# Fitting a helical minibinder to a Herbidospora flavoprotein

A leucine sits in a loop near the end of this Herbidospora flavoprotein, offering a greasy side chain beside a surface rich in acidic residues. Our binder is a 66-residue protein with three helices. The structures and binding effects described here are a computer's estimates, and none has been measured.

Target sequence: MDLYVIVCAAGPVRDLPDLIAEAQSRSWTVQVVATPKAVDFIDVADLERRTGRKVRVDYRHPSEPKPPRADAIVVYPATFNTINKFALGITDTYALGLLAEAPGLGIPVTLVPFVNDALAGRAPYRAAVAALEEEGVRFTAGWQEAFLSVPPDRLSG

Starting binder: SEERERQREEYTRLLERLARLQDEGRGEDDPEFRRVLEELRELSRRMGNIEDLNAAWREFKRRRRQ

The two are predicted to dock like this:
Amino acid sequence: MDLYVIVCAAGPVRDLPDLIAEAQSRSWTVQVVATPKAVDFIDVADLERRTGRKVRVDYRHPSEPKPPRADAIVVYPATFNTINKFALGITDTYALGLLAEAPGLGIPVTLVPFVNDALAGRAPYRAAVAALEEEGVRFTAGWQEAFLSVPPDRLSG
Amino acid sequence: SEERERQREEYTRLLERLARLQDEGRGEDDPEFRRVLEELRELSRRMGNIEDLNAAWREFKRRRRQ
């Protein structure tokens, strides 16, 4: 099964190796998709080594193989900007294009917000969260919760 | 702070309990599993700090290896 991990530009990206390892222990194949700003926050080569796949930022070149479809999406960390754009249906990045389609395709989406109190208290943000929850998008305090209802792969460990 | 340390320890212990239930083949159809999972979700909301959750997770993984 293919787990898409959408990465936004914030400090918690440093824990991506732990998230990837946990997903793989549950037999997920991980596809990292970075927002353009997140590229400067991550070690692309390290993530490619860990996942065995290119980190995607933009739509593929037509000469490249079509990537597998997502079976689930986790956004970690999810920034104020990404959450608001997702709620509004803005698709000005590859990552937002994936998110915009996911509810209509029945692809489960979990967002792990990294938003300070000043921004989280704003009415537009609260409205965005409520709208996304109504569409079935999950919000969790940490990435760990994205996996807690699914048992680890006990045969591999 | 002492409160943050207590919260991290509590979260780690709840993770250990959930893992033991999973080792027994118990999942979301089990009332105790659901209870522990809900306690984890409630505590994570109160902690509200990704770094504390990640630290508690790392401690949980360390204990599992023992």

The loop leucine is target L148, and binder L18 and L37 initially rest against it. Binder helix 2 also meets target E145, while helix 3 reaches target D15, E22, Y76 and Q144. Each design is built from and compared with the best so far, which we call the working design.

## Design 1: E5A, I50Q

With E5A and I50Q, the binder is predicted to bind more readily. Position 5 makes no lasting contact either way. In helix 3, binder I50 lies against target P12, Y76 and F114; glutamine keeps only Y76 of these but hydrogen-bonds to the target A141 backbone. That polar link may explain the gain, though neither replacement is tested alone. Both enter the working design.

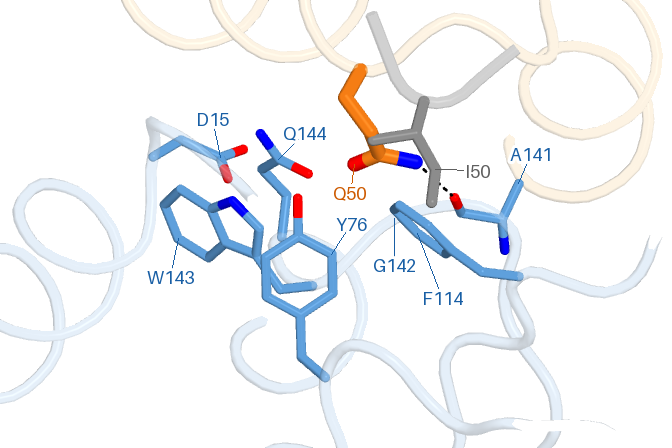
I50Q near target Y76, F114 and A141, with the old side chain gray, the new one orange and target residues blue. Each close-up shows one of several predicted models, with close polar atoms joined by dashes; only those that persist from model to model count as bonds in the text.

## Design 2: L15I, L40Y, R45K, R64Q

If we introduce L15I, L40Y, R45K and R64Q, we expect looser binding. Binder I15 settles against target L148, and Y40 adds contact with target E145. However, binder R64's hydrogen bond to target S156 disappears, as do the links from binder S44 to E145 and binder L37 to L148. The bulky tyrosine may displace its neighbours, and the working design stays unchanged.

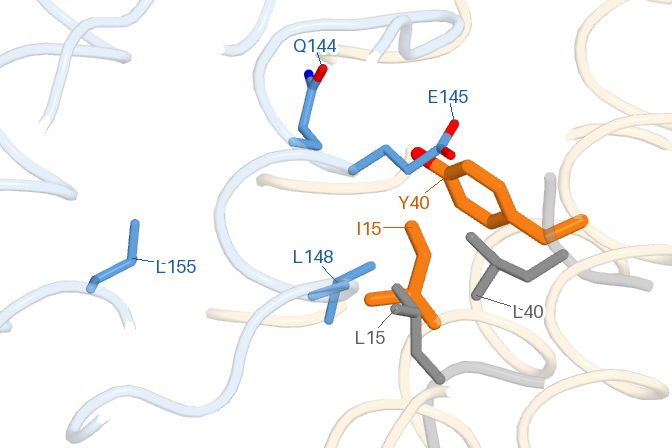
L40Y and L15I beside target E145 and L148.

## Design 3: Q22I, Q50S, L53W, W57S

The complex bearing Q22I, Q50S, L53W and W57S is likely far looser, and its arrangement is uncertain. Binder W57 normally spans target E22, Q144, L148 and L155, which little serine could hardly do. Binder Q22 and Q50 also give up their amides, and tryptophan may crowd target A141, so several causes are plausible.

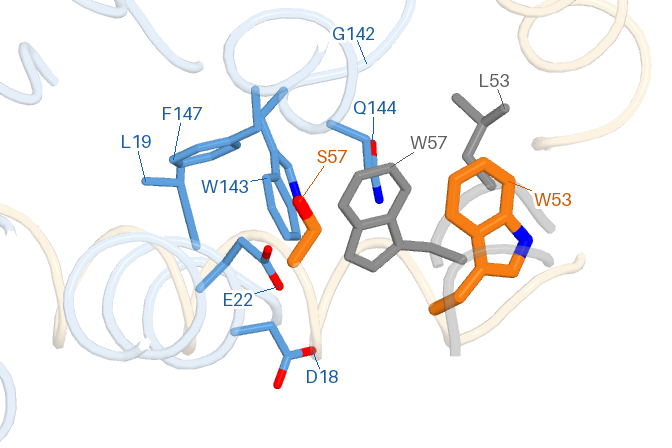
W57S and L53W laid onto the earlier pose, near target E22, W143 and Q144.

## Design 4: L40E, K61T

With L40E and K61T included, the binder is predicted to fall far behind, with no reliable placement. The first puts a charge where binder L40 touches hydrophobic target L148. The second removes the lysine that forms a salt bridge with target E22. Either could be costly.

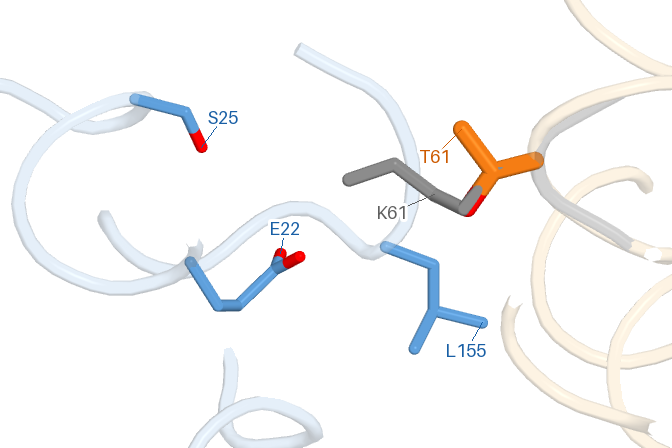
K61T laid onto the earlier pose, near target E22 and S25.

## Design 5: L18H

Carrying L18H alone, the binder is expected to bind much less readily. In the working design, this helix 1 leucine rests on target L155, close to L148. Histidine yields no trustworthy complex, perhaps because its polar ring suits these leucines poorly.

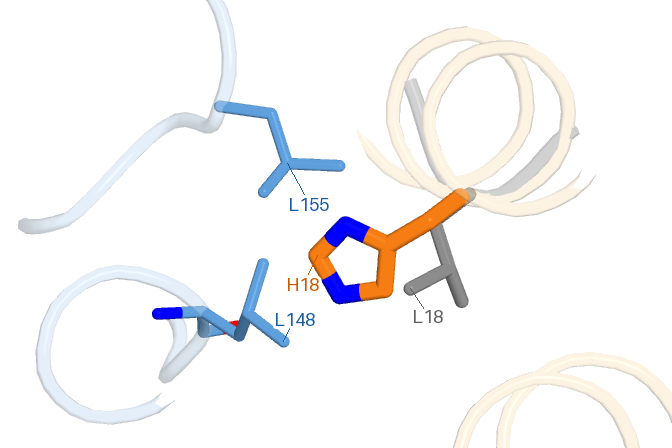
L18H laid onto the earlier pose, beside target L148 and L155.

## Design 6: L18H, R41H

If we combine L18H with R41H, the prediction is again much looser binding than the working design, without a dependable structure. Binder R41 sits near target R138, so histidine could ease repulsion between positive charges. But L18H is damaging enough alone that we learn little about position 41.

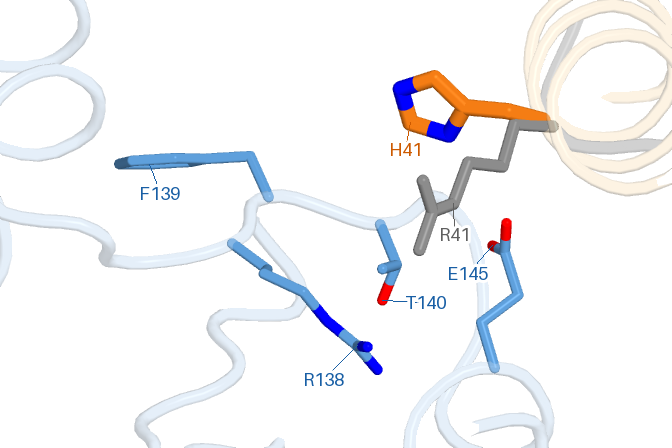
R41H laid onto the earlier pose, near target R138 and E145.

## Design 7: L18E

The complex with L18E is likely far looser, and its geometry is unresolved. Glutamate would bring a charge against target L155, and burying a charge is expensive. Together with L18H, this suggests that binder position 18 needs a nonpolar side chain.

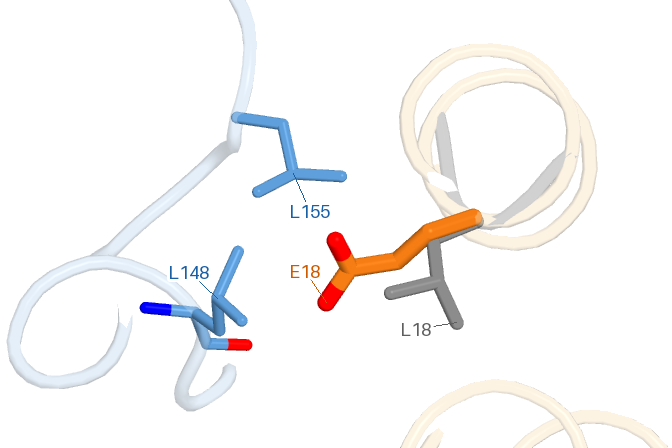
L18E laid onto the earlier pose, beside target L148 and L155.

## Design 8: Q22E

As long as Q22E is present, the binder is predicted to trail the working design, with an uncertain fit. Binder Q22, in helix 1, touches target L155 and hydrogen-bonds to its backbone. Glutamate has nearly the same shape but is charged and cannot donate a hydrogen bond, which may explain the loss.

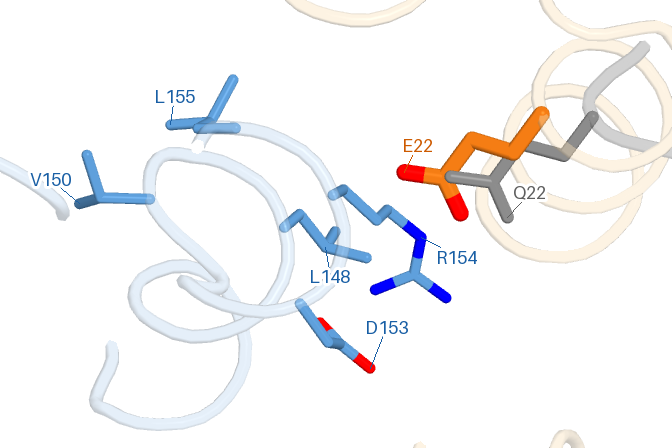
Q22E near target L148, D153 and L155.

## Design 9: S44G

Given S44G, the binder is expected to bind far less readily, and it finds no convincing position. Glycine removes the hydroxyl that links binder S44 to target E145. It also tends to destabilize helices, so both the contact and helix 2 may suffer.

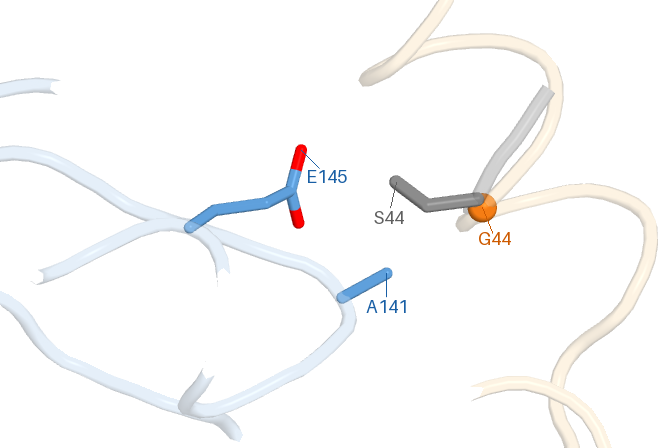
S44G beside target A141 and E145.

## Design 10: S44G, L53I

If we introduce S44G and L53I together, we again expect far looser binding and cannot trust the structure. Isoleucine reshapes the binder side chain lying on target A141. It offers no evident rescue, and S44G alone could account for the result.

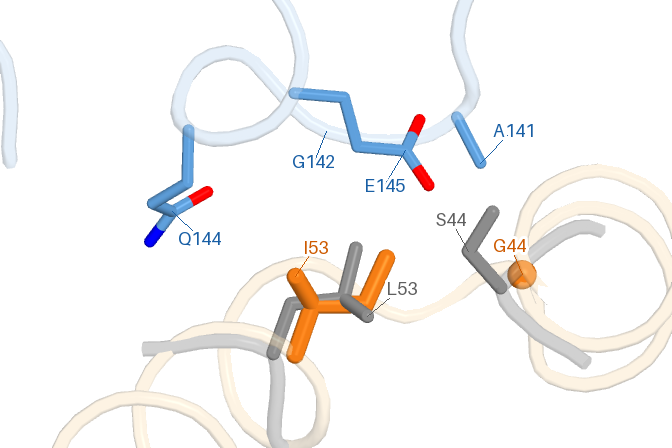
L53I and S44G near target A141, Q144 and E145.

## Design 11: A5E, F33Y, R35E, Q50A

The complex bearing A5E, F33Y, R35E and Q50A is likely much looser, with no clear binding mode. Binder positions 5 and 35 have no lasting target contact, and F33 only grazes target L148. Suspicion falls on Q50A, which removes the amide bonded to target A141 and shortens the reach toward Y76.

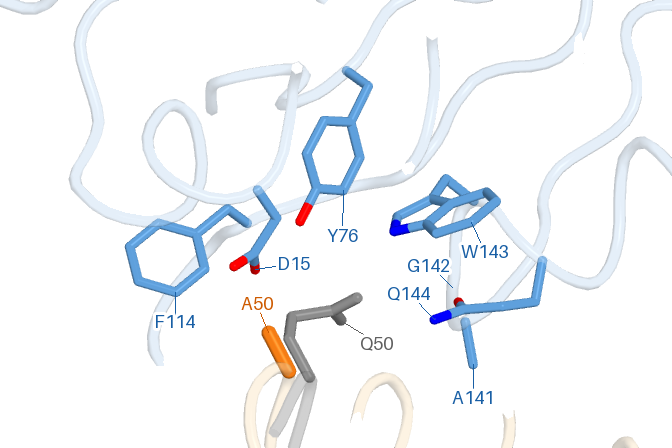
Q50A near target Y76, F114 and A141.

## Design 12: Q50D, F60W

With Q50D and F60W included, the binder is predicted to lag far behind and cannot be placed reliably. Aspartate is shorter than glutamine and brings negative charge near target D15. Tryptophan enlarges the binder ring resting on target L155. We cannot separate their effects.

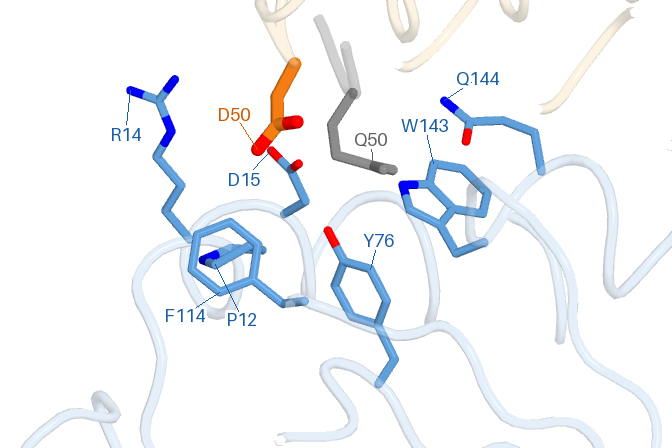
Q50D near target D15, Y76 and Q144.

## Design 13: E39Q, R41H, E42A, A55I

Carrying E39Q, R41H, E42A and A55I, the binder is predicted to bind more readily. Only position 41 engages the target: the arginine near target R138 becomes a histidine that lies against target E145 and hydrogen-bonds to it. Trading repulsion for a bond is a plausible explanation, although the other replacements may contribute. Binder L53 eases away from target A141. All four join the working design.

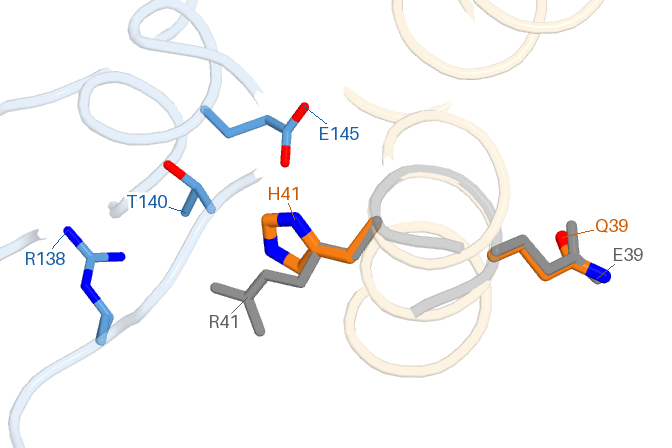
R41H and E39Q, with target R138, T140 and E145.

## Design 14: L18G, R45H, L53V, N54D

If we introduce L18G, R45H, L53V and N54D, we expect much looser binding, with no credible docking. Binder N54 hydrogen-bonds to target D15 and Q144, and aspartate would set one acid against another. The other three positions now touch the target only lightly, though glycine could also unsettle helix 1.

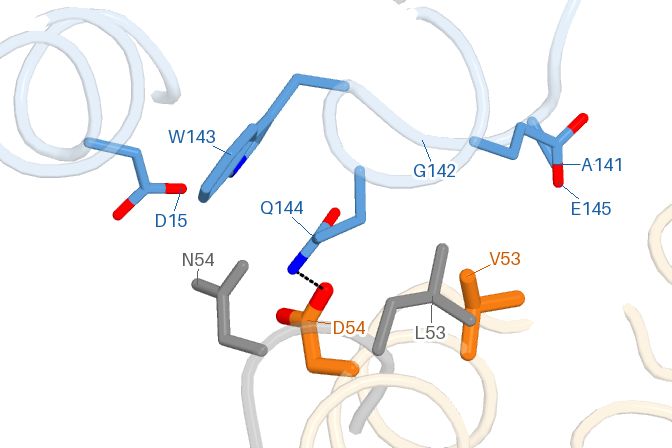
N54D and L53V near target D15, A141 and Q144.

## Design 15: L18A, A19V, L37M, L40M

The complex with L18A, A19V, L37M and L40M is likely far looser. Both methionines still touch target L148, while binder A18 and V19 just brush it. Binder position 40 loses target E145, and W57 exchanges L148 for target W143. A poorer fit around the loop leucine is possible, but these modest shifts do not fully explain so large a drop.

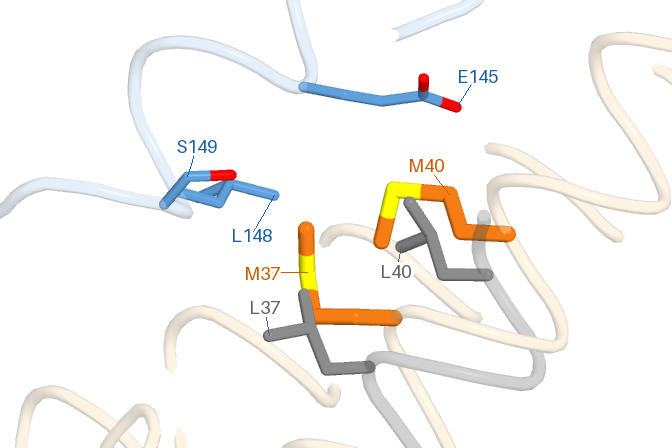
L40M and L37M near target E145, L148 and S149.

## Design 16: L15A, Q22M, L37M, Q50K

As long as it carries L15A, Q22M, L37M and Q50K, the binder is predicted to do far worse, with an unsettled orientation. Binder L15 and L37 both press on target L148, so that cluster changes from two sides. Lysine also displaces the binder Q50 amide, which now hydrogen-bonds to target Q144.

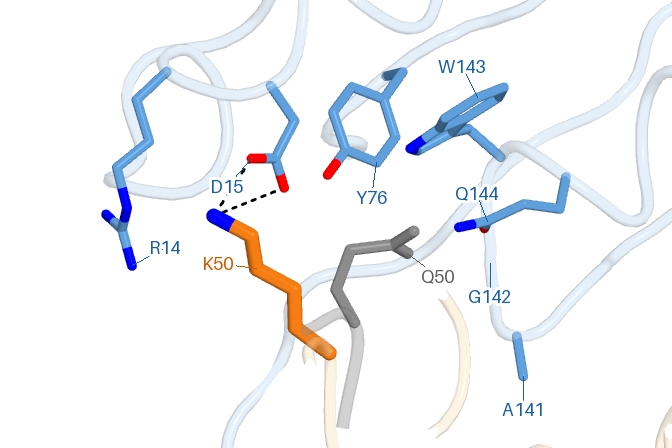
Q50K near target D15, Y76 and Q144.

## Design 17: Q50K, R58M

Given Q50K and R58M, the binder is expected to bind much less readily, again without a reliable structure. Binder R58 only skims target D18, making the loss of glutamine beside target Y76 and Q144 the likelier cause. Still, removing a positive charge near an acid could matter.

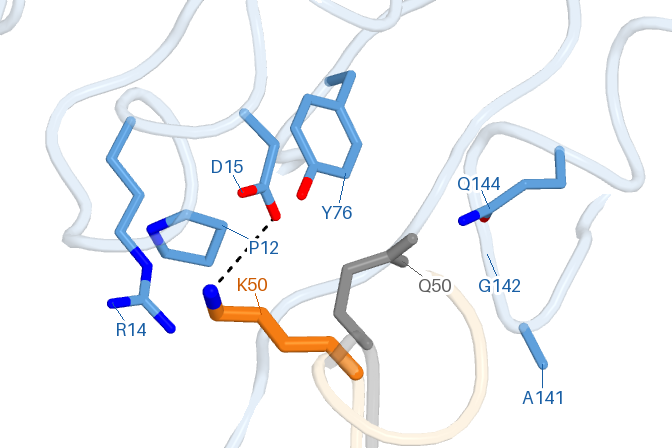
Q50K near target R14, Y76 and Q144.

## Design 18: F33Y, L40I, H41R, F60Y

If we introduce F33Y, L40I, H41R and F60Y, we expect looser binding. The tyrosines add no firm contact. Binder I40 keeps target L148 but not E145, while R41 gives up histidine's bond to E145 and returns to the vicinity of target R138. Binder E28 also stops leaning on target S149. The reversal at 41 is a reasonable suspect.

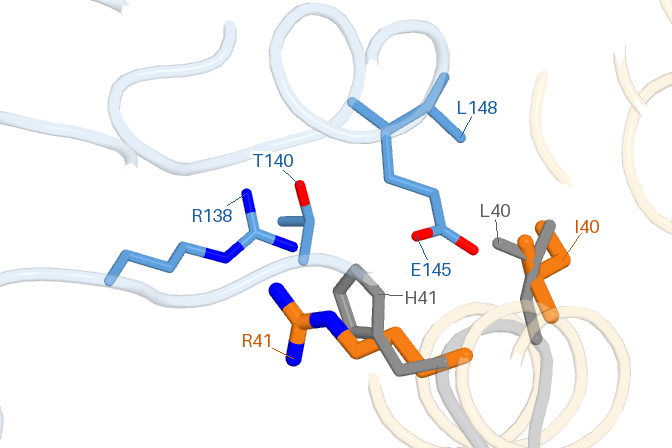
H41R and L40I near target R138, E145 and L148.

## Design 19: L40I

The complex with L40I alone is likely tighter than with the working design, so we keep it. Like leucine, binder I40 touches target E145 and L148, but binder L18 now also sits firmly on L148. The shifted branch point may let that cluster close more snugly. This suggests that design 18 suffers from its other replacements.

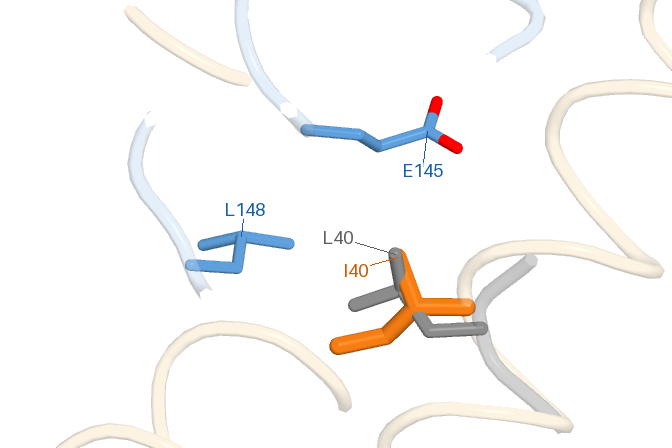
L40I beside target E145 and L148.

## What this target wants from a binder

Design 19 is the overall best, carrying E5A, E39Q, L40I, R41H, E42A, I50Q and A55I. Its predicted binding is far better than the starting binder's, and its interface is modelled with confidence.

Final binder: SEERARQREEYTRLLERLARLQDEGRGEDDPEFRRVLEQIHALSRRMGNQEDLNIAWREFKRRRRQ

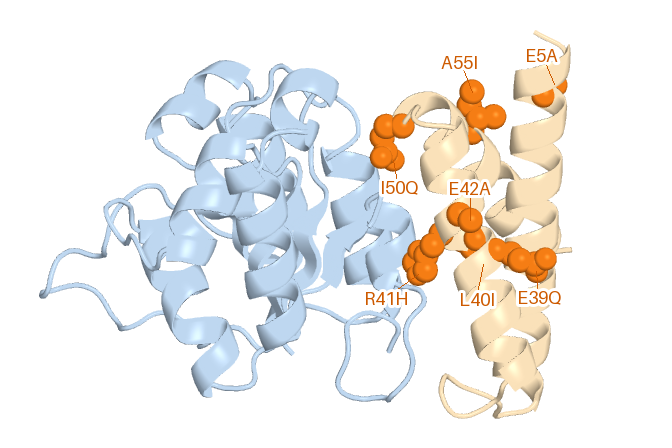
The final complex, with the target pale blue, the binder pale orange and side chains that differ from the start as orange spheres.

The predictions favor surrounding target L148 with hydrophobic side chains: binder L15, L18, L37, I40 and W57. Along that loop, binder Q22 hydrogen-bonds to the backbone and E28 to target S149. Target E145 is well served by hydrogen bonds from binder H41 and S44.

On helix 3, they favor neutral amides: binder Q50 for target Y76 and Q144, and N54 for target D15, W143 and Q144. Binder W57 covers target E22 and Q144, while K61 supplies a positive partner for E22.

Single replacements argue against histidine or glutamate at binder position 18, glutamate at 22 and glycine at 44. Combined replacements suggest, less firmly, avoiding arginine at 41, acids at 40 or 54, a small residue at 57, and short or charged side chains at 50.